A cysteine lies on a helix of the target, a DUF3883 domain-containing protein from Bacillota, in a site that mixes nonpolar and charged side chains. The binder is a nanobody. Structures and outcomes here are computed rather than measured, with each edit's effect inferred from a predicted interface.

Target sequence: MNDLLQDYIEELKKIDTIEKYETFIPKLNEMLQQEAYSAEIIQEVRCREAYLTNRFSKESATHNMLKAKEKLIFYLNSILRESDECLLQKTQFYIEKYLNNFYSFLEELREVSPHKRASLKAENLQEIRIENEYDLQHLLFAALKPLCLDARKEVTEDSGIGAIRSDIKIPSANTIIEAKCTRKTMNLKRLTEEIEADIVHYDADYIFFYIYDREKIIKDKYTFEICFNRKFDGKVVKVVILQPVNM

Starting nanobody: EVQLVESGGGVVQPGRSLRLSCAASGFTFDNYFMHWVRQAPGKGLEWIGNIMLSGGADYNPSLKSLVTISRDDSTNTLYLQMNSLRAEDTAIYYCARDQYEHLPAAGPLDGLAYWGKGTLVTVSS

Co-folded model of the target and the binder:
């Protein structure tokens, strides 16, 4: 739908004569009807496609047509912008829902015994554990792939500093998911500093932090979420906090 | 007792730069996000930005190219560097501390519990 409308807009931009315009406009209107655009949109297009003819000068009629063309292109682009924003909001909703429900997937995988004839054995599945951020990222990434096929793991090594950074990127959504696993040596200040550093570092419109807080350093989840679920430097940040109950 | 004392204000010509300071006492300075806020004559409060625990800054998008916020945790001092000043930058500039230890404010101006008295900056020829 959006790709087809975009193709028509690009063709319209190339039109520089009345003859081409009058041939094109019925095609545009037919496409809008076939793709089930609303009656309001179809009527707005019809209002903008018209231009004043000048029976004394073809040059004046061409100028009027070109002015109508510009208004029509502007309106058609506004339809694309609105549709793109809606799709992006749905994508972000599904990513957040995935992250909120991710631990339920792990619980089902690890705690529900396979059939006794299965090659998957309960004792092997129970060995799937999250001990650090690399374990968490691996499992998050694997379970994410069915939802976001373009997702990829990024591992960046800086040999000058010796740091390893491991994140999940979703290019189609301009989104990064950063996995955090709290450690015995970590306090709230340190966790905040790590989140701040990642916000500054990542060049993305949306940053999710999945925080596997096994050390229970976040004492007030609600306050923590309110403080971080906002924009930082134009980046939309959201935190998802899991405090496992069976530790 | 939490105290925040701004300084460095005054009259400055358009196009010039100015650096404001905020001396903080009565709390563990490096545990809190610190903020700059301004109020132009007859206008509401405008959040300029904050400085994070790690020293990174988060700015009001409309001011980002004009200002730089920094902190010196060894002297408990917050700074605001302003460049290319214009008449519309005339305001009282406030230093503010976040209500939360170790956490950012929930949003601009929300939860700024402690404020200085402000320092006046006048941009005029």
């Amino acid at each position: 739908m959006n790709d087809l409308l975009q193709d028509y807009i690009e063709e319209l931009k190339k039109i520089d004569t009345i003859e081409k315009y009058e041939t094109f406009i019925p095609k545009l209107n037919e496409m809008l009807q076939q793709e089930a655009y609303s009656a309001e949109i179809i009527q707005e297009v019809r209002c903008r496609e018209a231009y004043l003819t000048n029976r004394f000068s073809k040059e004046s009629a061409t100028h009027n047509m070109l002015k109508a063309k510009e208004k029509l292109i502007f309106y058609l682009n506004s339809i694309l912008r609105e549709s793109d924003e809606c799709l992006l909001q749905k994508t972000q909703f599904y990513i957040e829902k995935y992250l909120n429900n991710f631990y339920s997937f792990l619980e089902e995988l690890r705690e529900v015994s396979p059939h006794k004839r299965a090659s998957l054995k309960a004792e092997n599945l129970q060995e799937i554990r999250i001990e650090n951020e690399y374990d968490l990222q691996h499992l998050l990434f694997a379970a994410l792939k069915p939802l976001c096929l373009d997702a990829r793991k990024e591992v960046t090594e800086d040999s000058g500093i010796g740091a390893i950074r491991s994140d999940i990127k979703i290019p189609s959504a301009n989104t990064i998911i950063e996995a955090k696993c709290t450690r015995k040596t970590m306090n709230l200040k340190r966790l905040t500093e790590e989140i701040e550093a990642d916000i500054v570092h990542y060049d993305a419109d949306y940053i999710f932090f999945y925080i596997y807080d096994r050390e229970k350093i976040i004492k007030d989840k609600y306050t923590f979420e309110i403080c971080f679920n906002r924009k930082f430097d134009g980046k939309v940040v959201k935190v998802v906090i899991l405090q496992p109950v069976n530790m | 007792e939490v105290q925040l004392v701004e300084s460095g204000g005054g009259v400055v010509q358009p196009g010039r730069s100015l650096r404001l300071s905020c001396a903080a006492s009565g709390f563990t300075f490096d545990n809190y996000f610190m903020h700059w806020v301004r109020q132009a004559p007859g206008k509401g409060l405008e959040w300029i930005g904050n400085i994070m625990l790690s020293g990174g800054a988060d700015y009001n998008p409309s001011l980002k190219s004009l200002v730089t916020i920094s902190r010196d945790d060894s002297t408990n001092t917050l700074y605001l560097q302003m460049n290319s000043l214009r008449a519309e930058d005339t305001a009282i500039y406030y230093c503010a501390r976040d209500q939360y230890e170790h956490l950012p404010a929930a949003g601009p101006l929300d939860g700024l519990a402690y404020w200085g008295k402000g320092t006046l900056v006048t941009v005029s020829s």

Numbering runs sequentially along each chain, with no antibody scheme. The nanobody's CDR3 covers that cysteine, C227, and its nonpolar neighbours. CDR1 and CDR2 meet target K189, T192 and E196, while binder D58 and K64 form salt bridges with target R230 and D233, respectively. Each round edits the parent sequence, meaning the best design so far.

Round 1 tries S54H in CDR2, where serine hydrogen-bonds to target E196 through both backbone and side chain. Predicted affinity stays about the same, and the parent sequence is retained. Histidine rests against E196 and keeps a hydrogen bond to it, apparently an even trade.

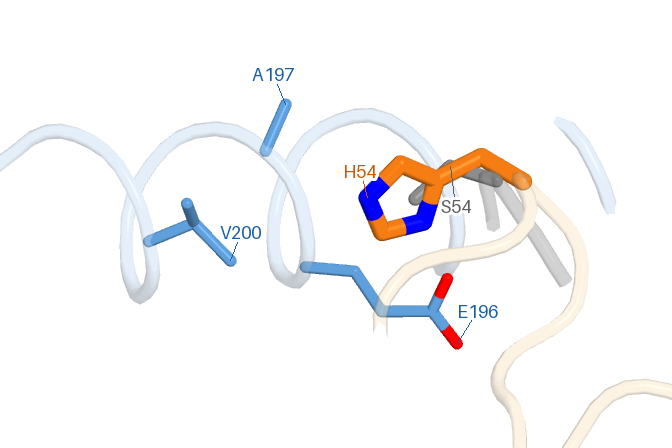
S54H beside target E196, A197 and V200, with the old side chain gray, the new one orange and target residues blue. Here and below, any dashes link polar atoms that lie close in one sampled model; only those that persist from model to model count as bonds in the text.

Round 2 makes P104I in CDR3, replacing a proline that sits against target C227, F228 and F232. The predicted outcome for engagement is a large loss. The variant has no reliable placement, so its contacts are unknown. Isoleucine is also nonpolar, which suggests that proline's compact shape or backbone restraint matters.

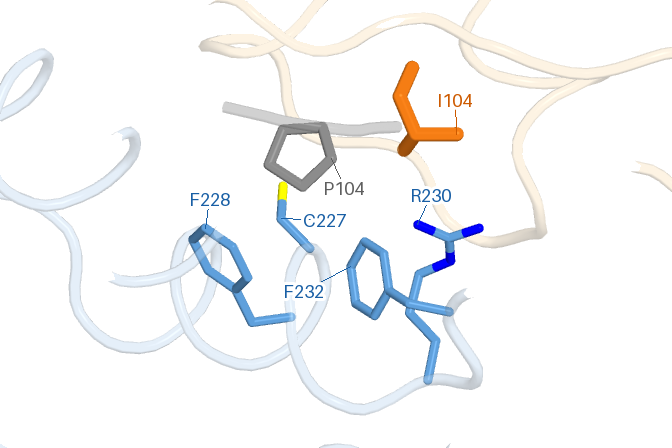
P104I overlaid on the parent pose, with target C227, F228, R230 and F232.

Round 3 tests L103P next door, where leucine touches target L188, F224 and C227. There is reason to expect much weaker binding, and no dependable complex emerges. Proline probably lacks the reach to cover this nonpolar patch and may also distort the loop.

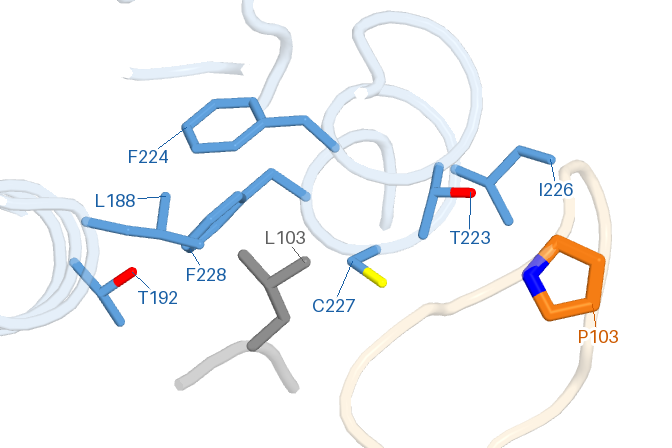
L103P overlaid on the parent pose, near target L188, F224, C227 and F228.

Round 4 brings P104M to the proline lying against target C227, F228 and F232. Predicted affinity goes down sharply, and the binding geometry is uncertain. A flexible nonpolar chain fails as the branched one does, supporting a role for the ring itself.

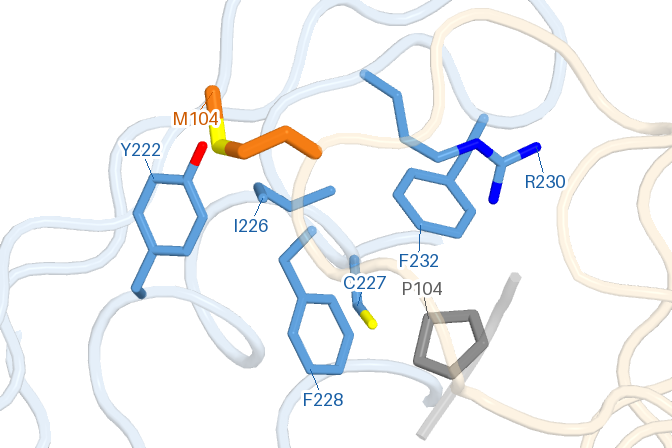
P104M overlaid on the parent pose, near target I226, C227, F228 and F232.

Round 5 introduces S54E, replacing the serine hydrogen-bonded to target E196. The computed outcome is a large loss of engagement, with no trustworthy pose to inspect. Repulsion between the new carboxylate and E196 is a likely cause, since the bulkier histidine is tolerated.

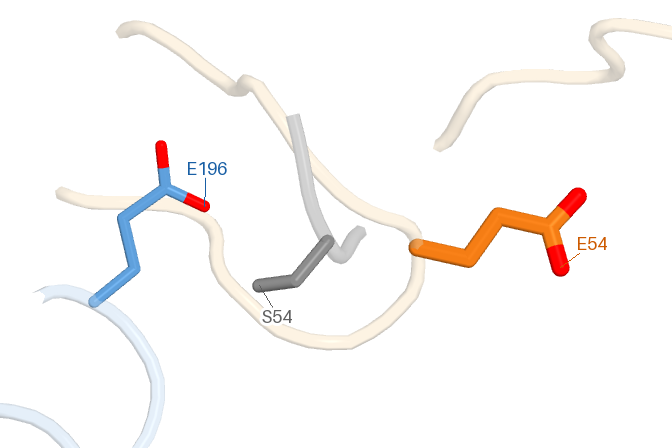
S54E overlaid on the parent pose, beside target E196.

Round 6 tries L103Y at the leucine contacting target L188, F224 and C227. There is reason to expect weaker binding, and the new contacts cannot be assigned with confidence. Tyrosine offers nonpolar bulk, but its flat ring and hydroxyl may suit the patch less well.

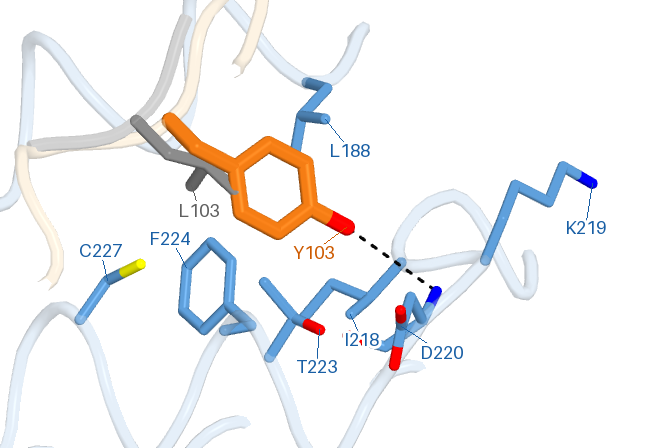
L103Y with target L188, T223, F224 and C227.

Round 7 makes L103A, shortening the same side chain that meets target L188, F224 and C227. Predicted affinity falls steeply, and the nanobody's placement is unresolved. Alanine and proline both cost more than tyrosine, suggesting that this position needs size first and a leucine-like shape second.

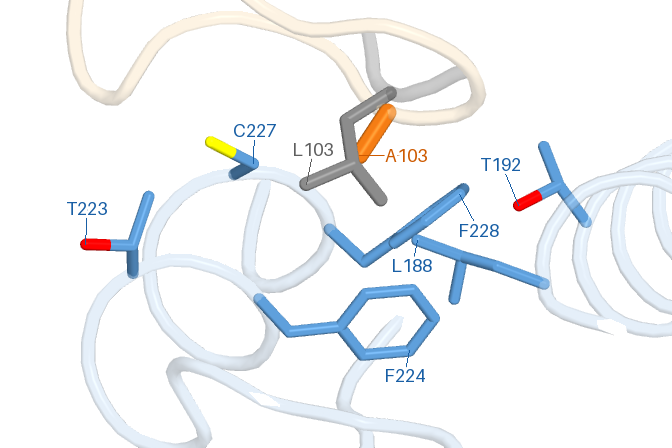
L103A with target L188, F224, C227 and F228.

Round 8 tests L53T in CDR2. The leucine lies against target T192 and E196 and makes a backbone hydrogen bond to the latter. The modelled outcome is a large loss, so the starting design remains the parent sequence. No reliable structure shows why, but the shorter, more polar threonine may give up packing along the helix.

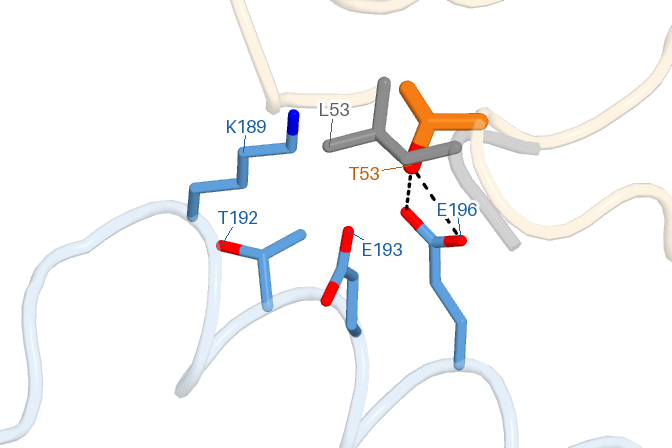
L53T with target K189, T192, E193 and E196.

Round 9 introduces A106P in CDR3, where alanine touches target I226. There is reason to expect stronger binding, and the edit enters the parent sequence. Proline contacts both I226 and C227, while binder L103 now also reaches target F228. The ring may steady the loop in a shape that fits the nonpolar patch.

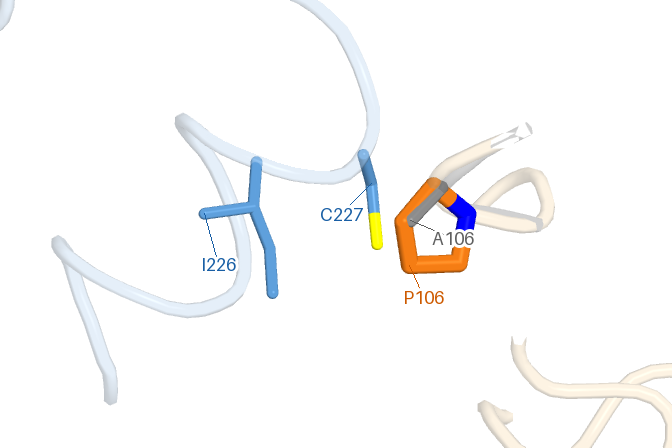
A106P with target I226 and C227.

Round 10 makes F33Y in CDR1, where phenylalanine rests on target T192 and E196. Predicted affinity goes up, and the edit is carried forward. Tyrosine loses the T192 contact but stays against E196 and adds a hydrogen bond to it. A hydroxyl is a good partner for a carboxylate, which plausibly explains the gain.

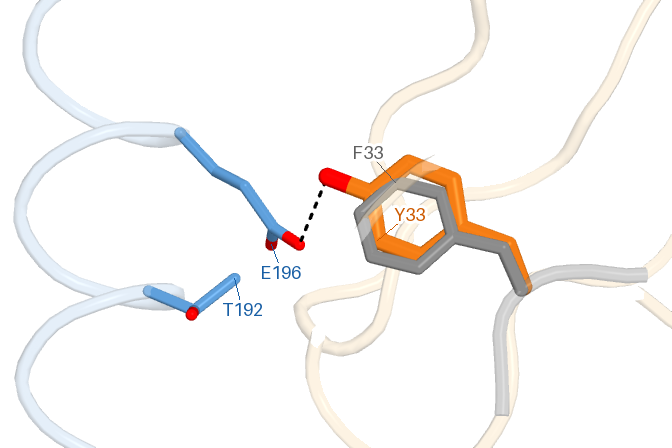
F33Y with target T192 and E196.

Round 11 tries P106N at a proline that, in the current parent sequence, touches target I226. The predicted outcome for engagement is a loss, so proline stays. Asparagine touches I226 too, so the contacts do not explain the difference. Lost loop rigidity would fit both alanine and asparagine trailing proline.

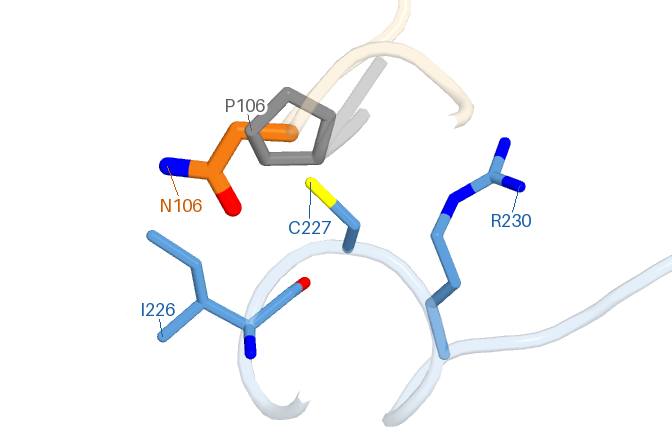
P106N with target I226, C227 and R230.

Round 12 tests S54A at the serine whose backbone and hydroxyl both bond to target E196. Binding is expected to be neither appreciably stronger nor weaker, and the parent sequence keeps serine. Alanine preserves only the backbone hydrogen bond, so the hydroxyl appears dispensable.

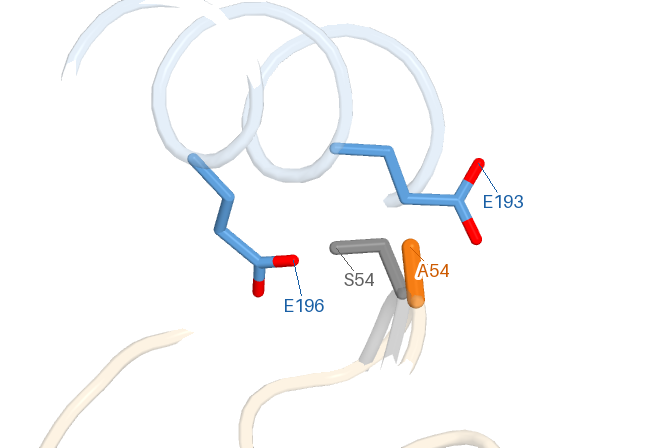
S54A with target E193 and E196.

Round 13 applies L103P to the updated parent sequence, in which leucine contacts target L188, F224, C227 and F228. Predicted affinity again drops sharply, with no credible placement. The edits carried forward evidently cannot make up for losing leucine's reach.

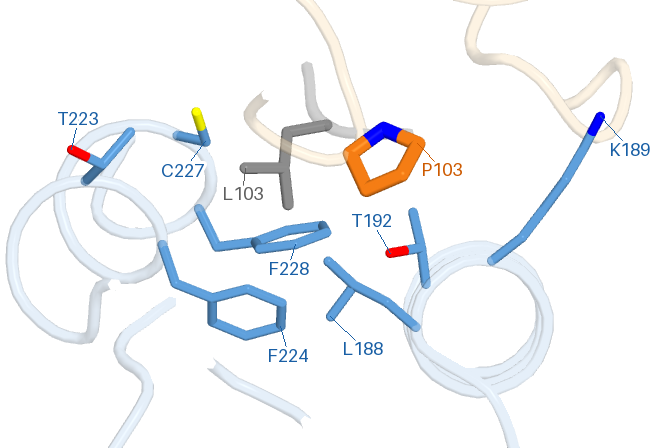
L103P among target L188, T192, F224, C227 and F228.

Round 14 makes D58I in CDR2, where aspartate forms a salt bridge with target R230 and a hydrogen bond to the backbone of target D233. The computed outcome is a loss of engagement, and aspartate stays. Isoleucine leans on target F232 and D233, and binder P106 gains a backbone hydrogen bond to R230. These contacts seem not to repay the loss of aspartate's polar pairings.

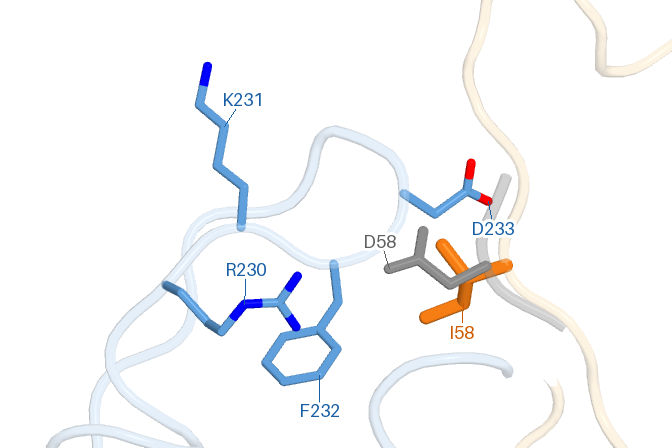
D58I with target R230, K231, F232 and D233.

Round 15 introduces D98A in CDR3, at an aspartate with no consistent target contact. There is reason to expect stronger binding, and the edit is kept. Alanine has no consistent contact either. Elsewhere, binder D58 now lies near the like-charged target D233, which does not explain a gain. An indirect effect on loop shape or overall charge is possible.

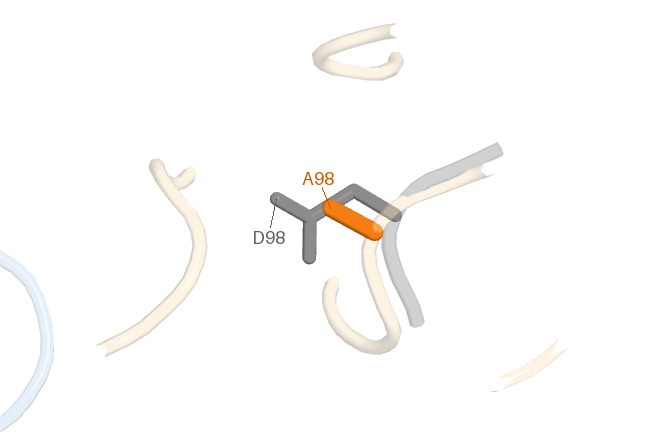
D98A, with no target residue close enough to be drawn.

The best design overall carries F33Y, D98A and A106P, and its predicted binding is far better than that of the start, with a confidently modelled interface.

Final nanobody: EVQLVESGGGVVQPGRSLRLSCAASGFTFDNYYMHWVRQAPGKGLEWIGNIMLSGGADYNPSLKSLVTISRDDSTNTLYLQMNSLRAEDTAIYYCARAQYEHLPAPGPLDGLAYWGKGTLVTVSS

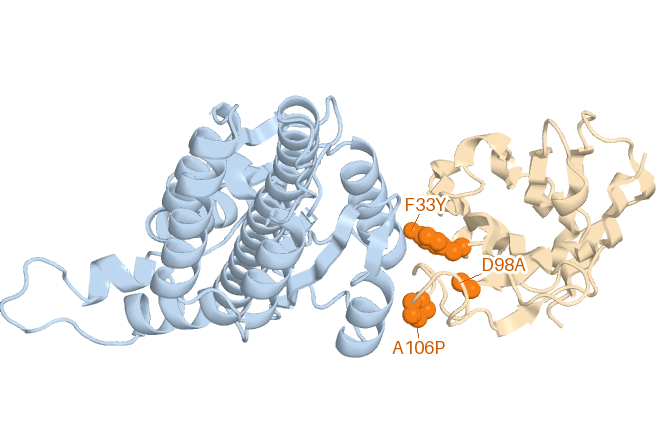
The whole final complex, with the target pale blue, the binder pale orange and side chains that differ from the start as orange spheres.

The predictions favor a binder whose CDR3 fits closely over the nonpolar patch around target C227. That means leucine at binder position 103, reaching target L188, F224 and F228, proline at 104 against target F228 and F232, and proline at 106 beside target I226. Alanine is preferred to aspartate at binder position 98, for reasons the contacts leave open.

Around target E196, they favor tyrosine at binder position 33 for packing and a hydrogen bond, and leucine at 53, while 54 accepts serine, alanine or histidine. Aspartate at binder position 58 complements target R230. Binder D30, N31, M52, K64, Y100, H102 and A105 also touch the target in the final model, but no edit tests their importance.

On the binder, the predictions argue against alanine, proline or tyrosine at 103, giving up the proline at 104 or 106, threonine at 53, an acidic side chain at 54, and trading the salt bridge at 58 for nonpolar contact.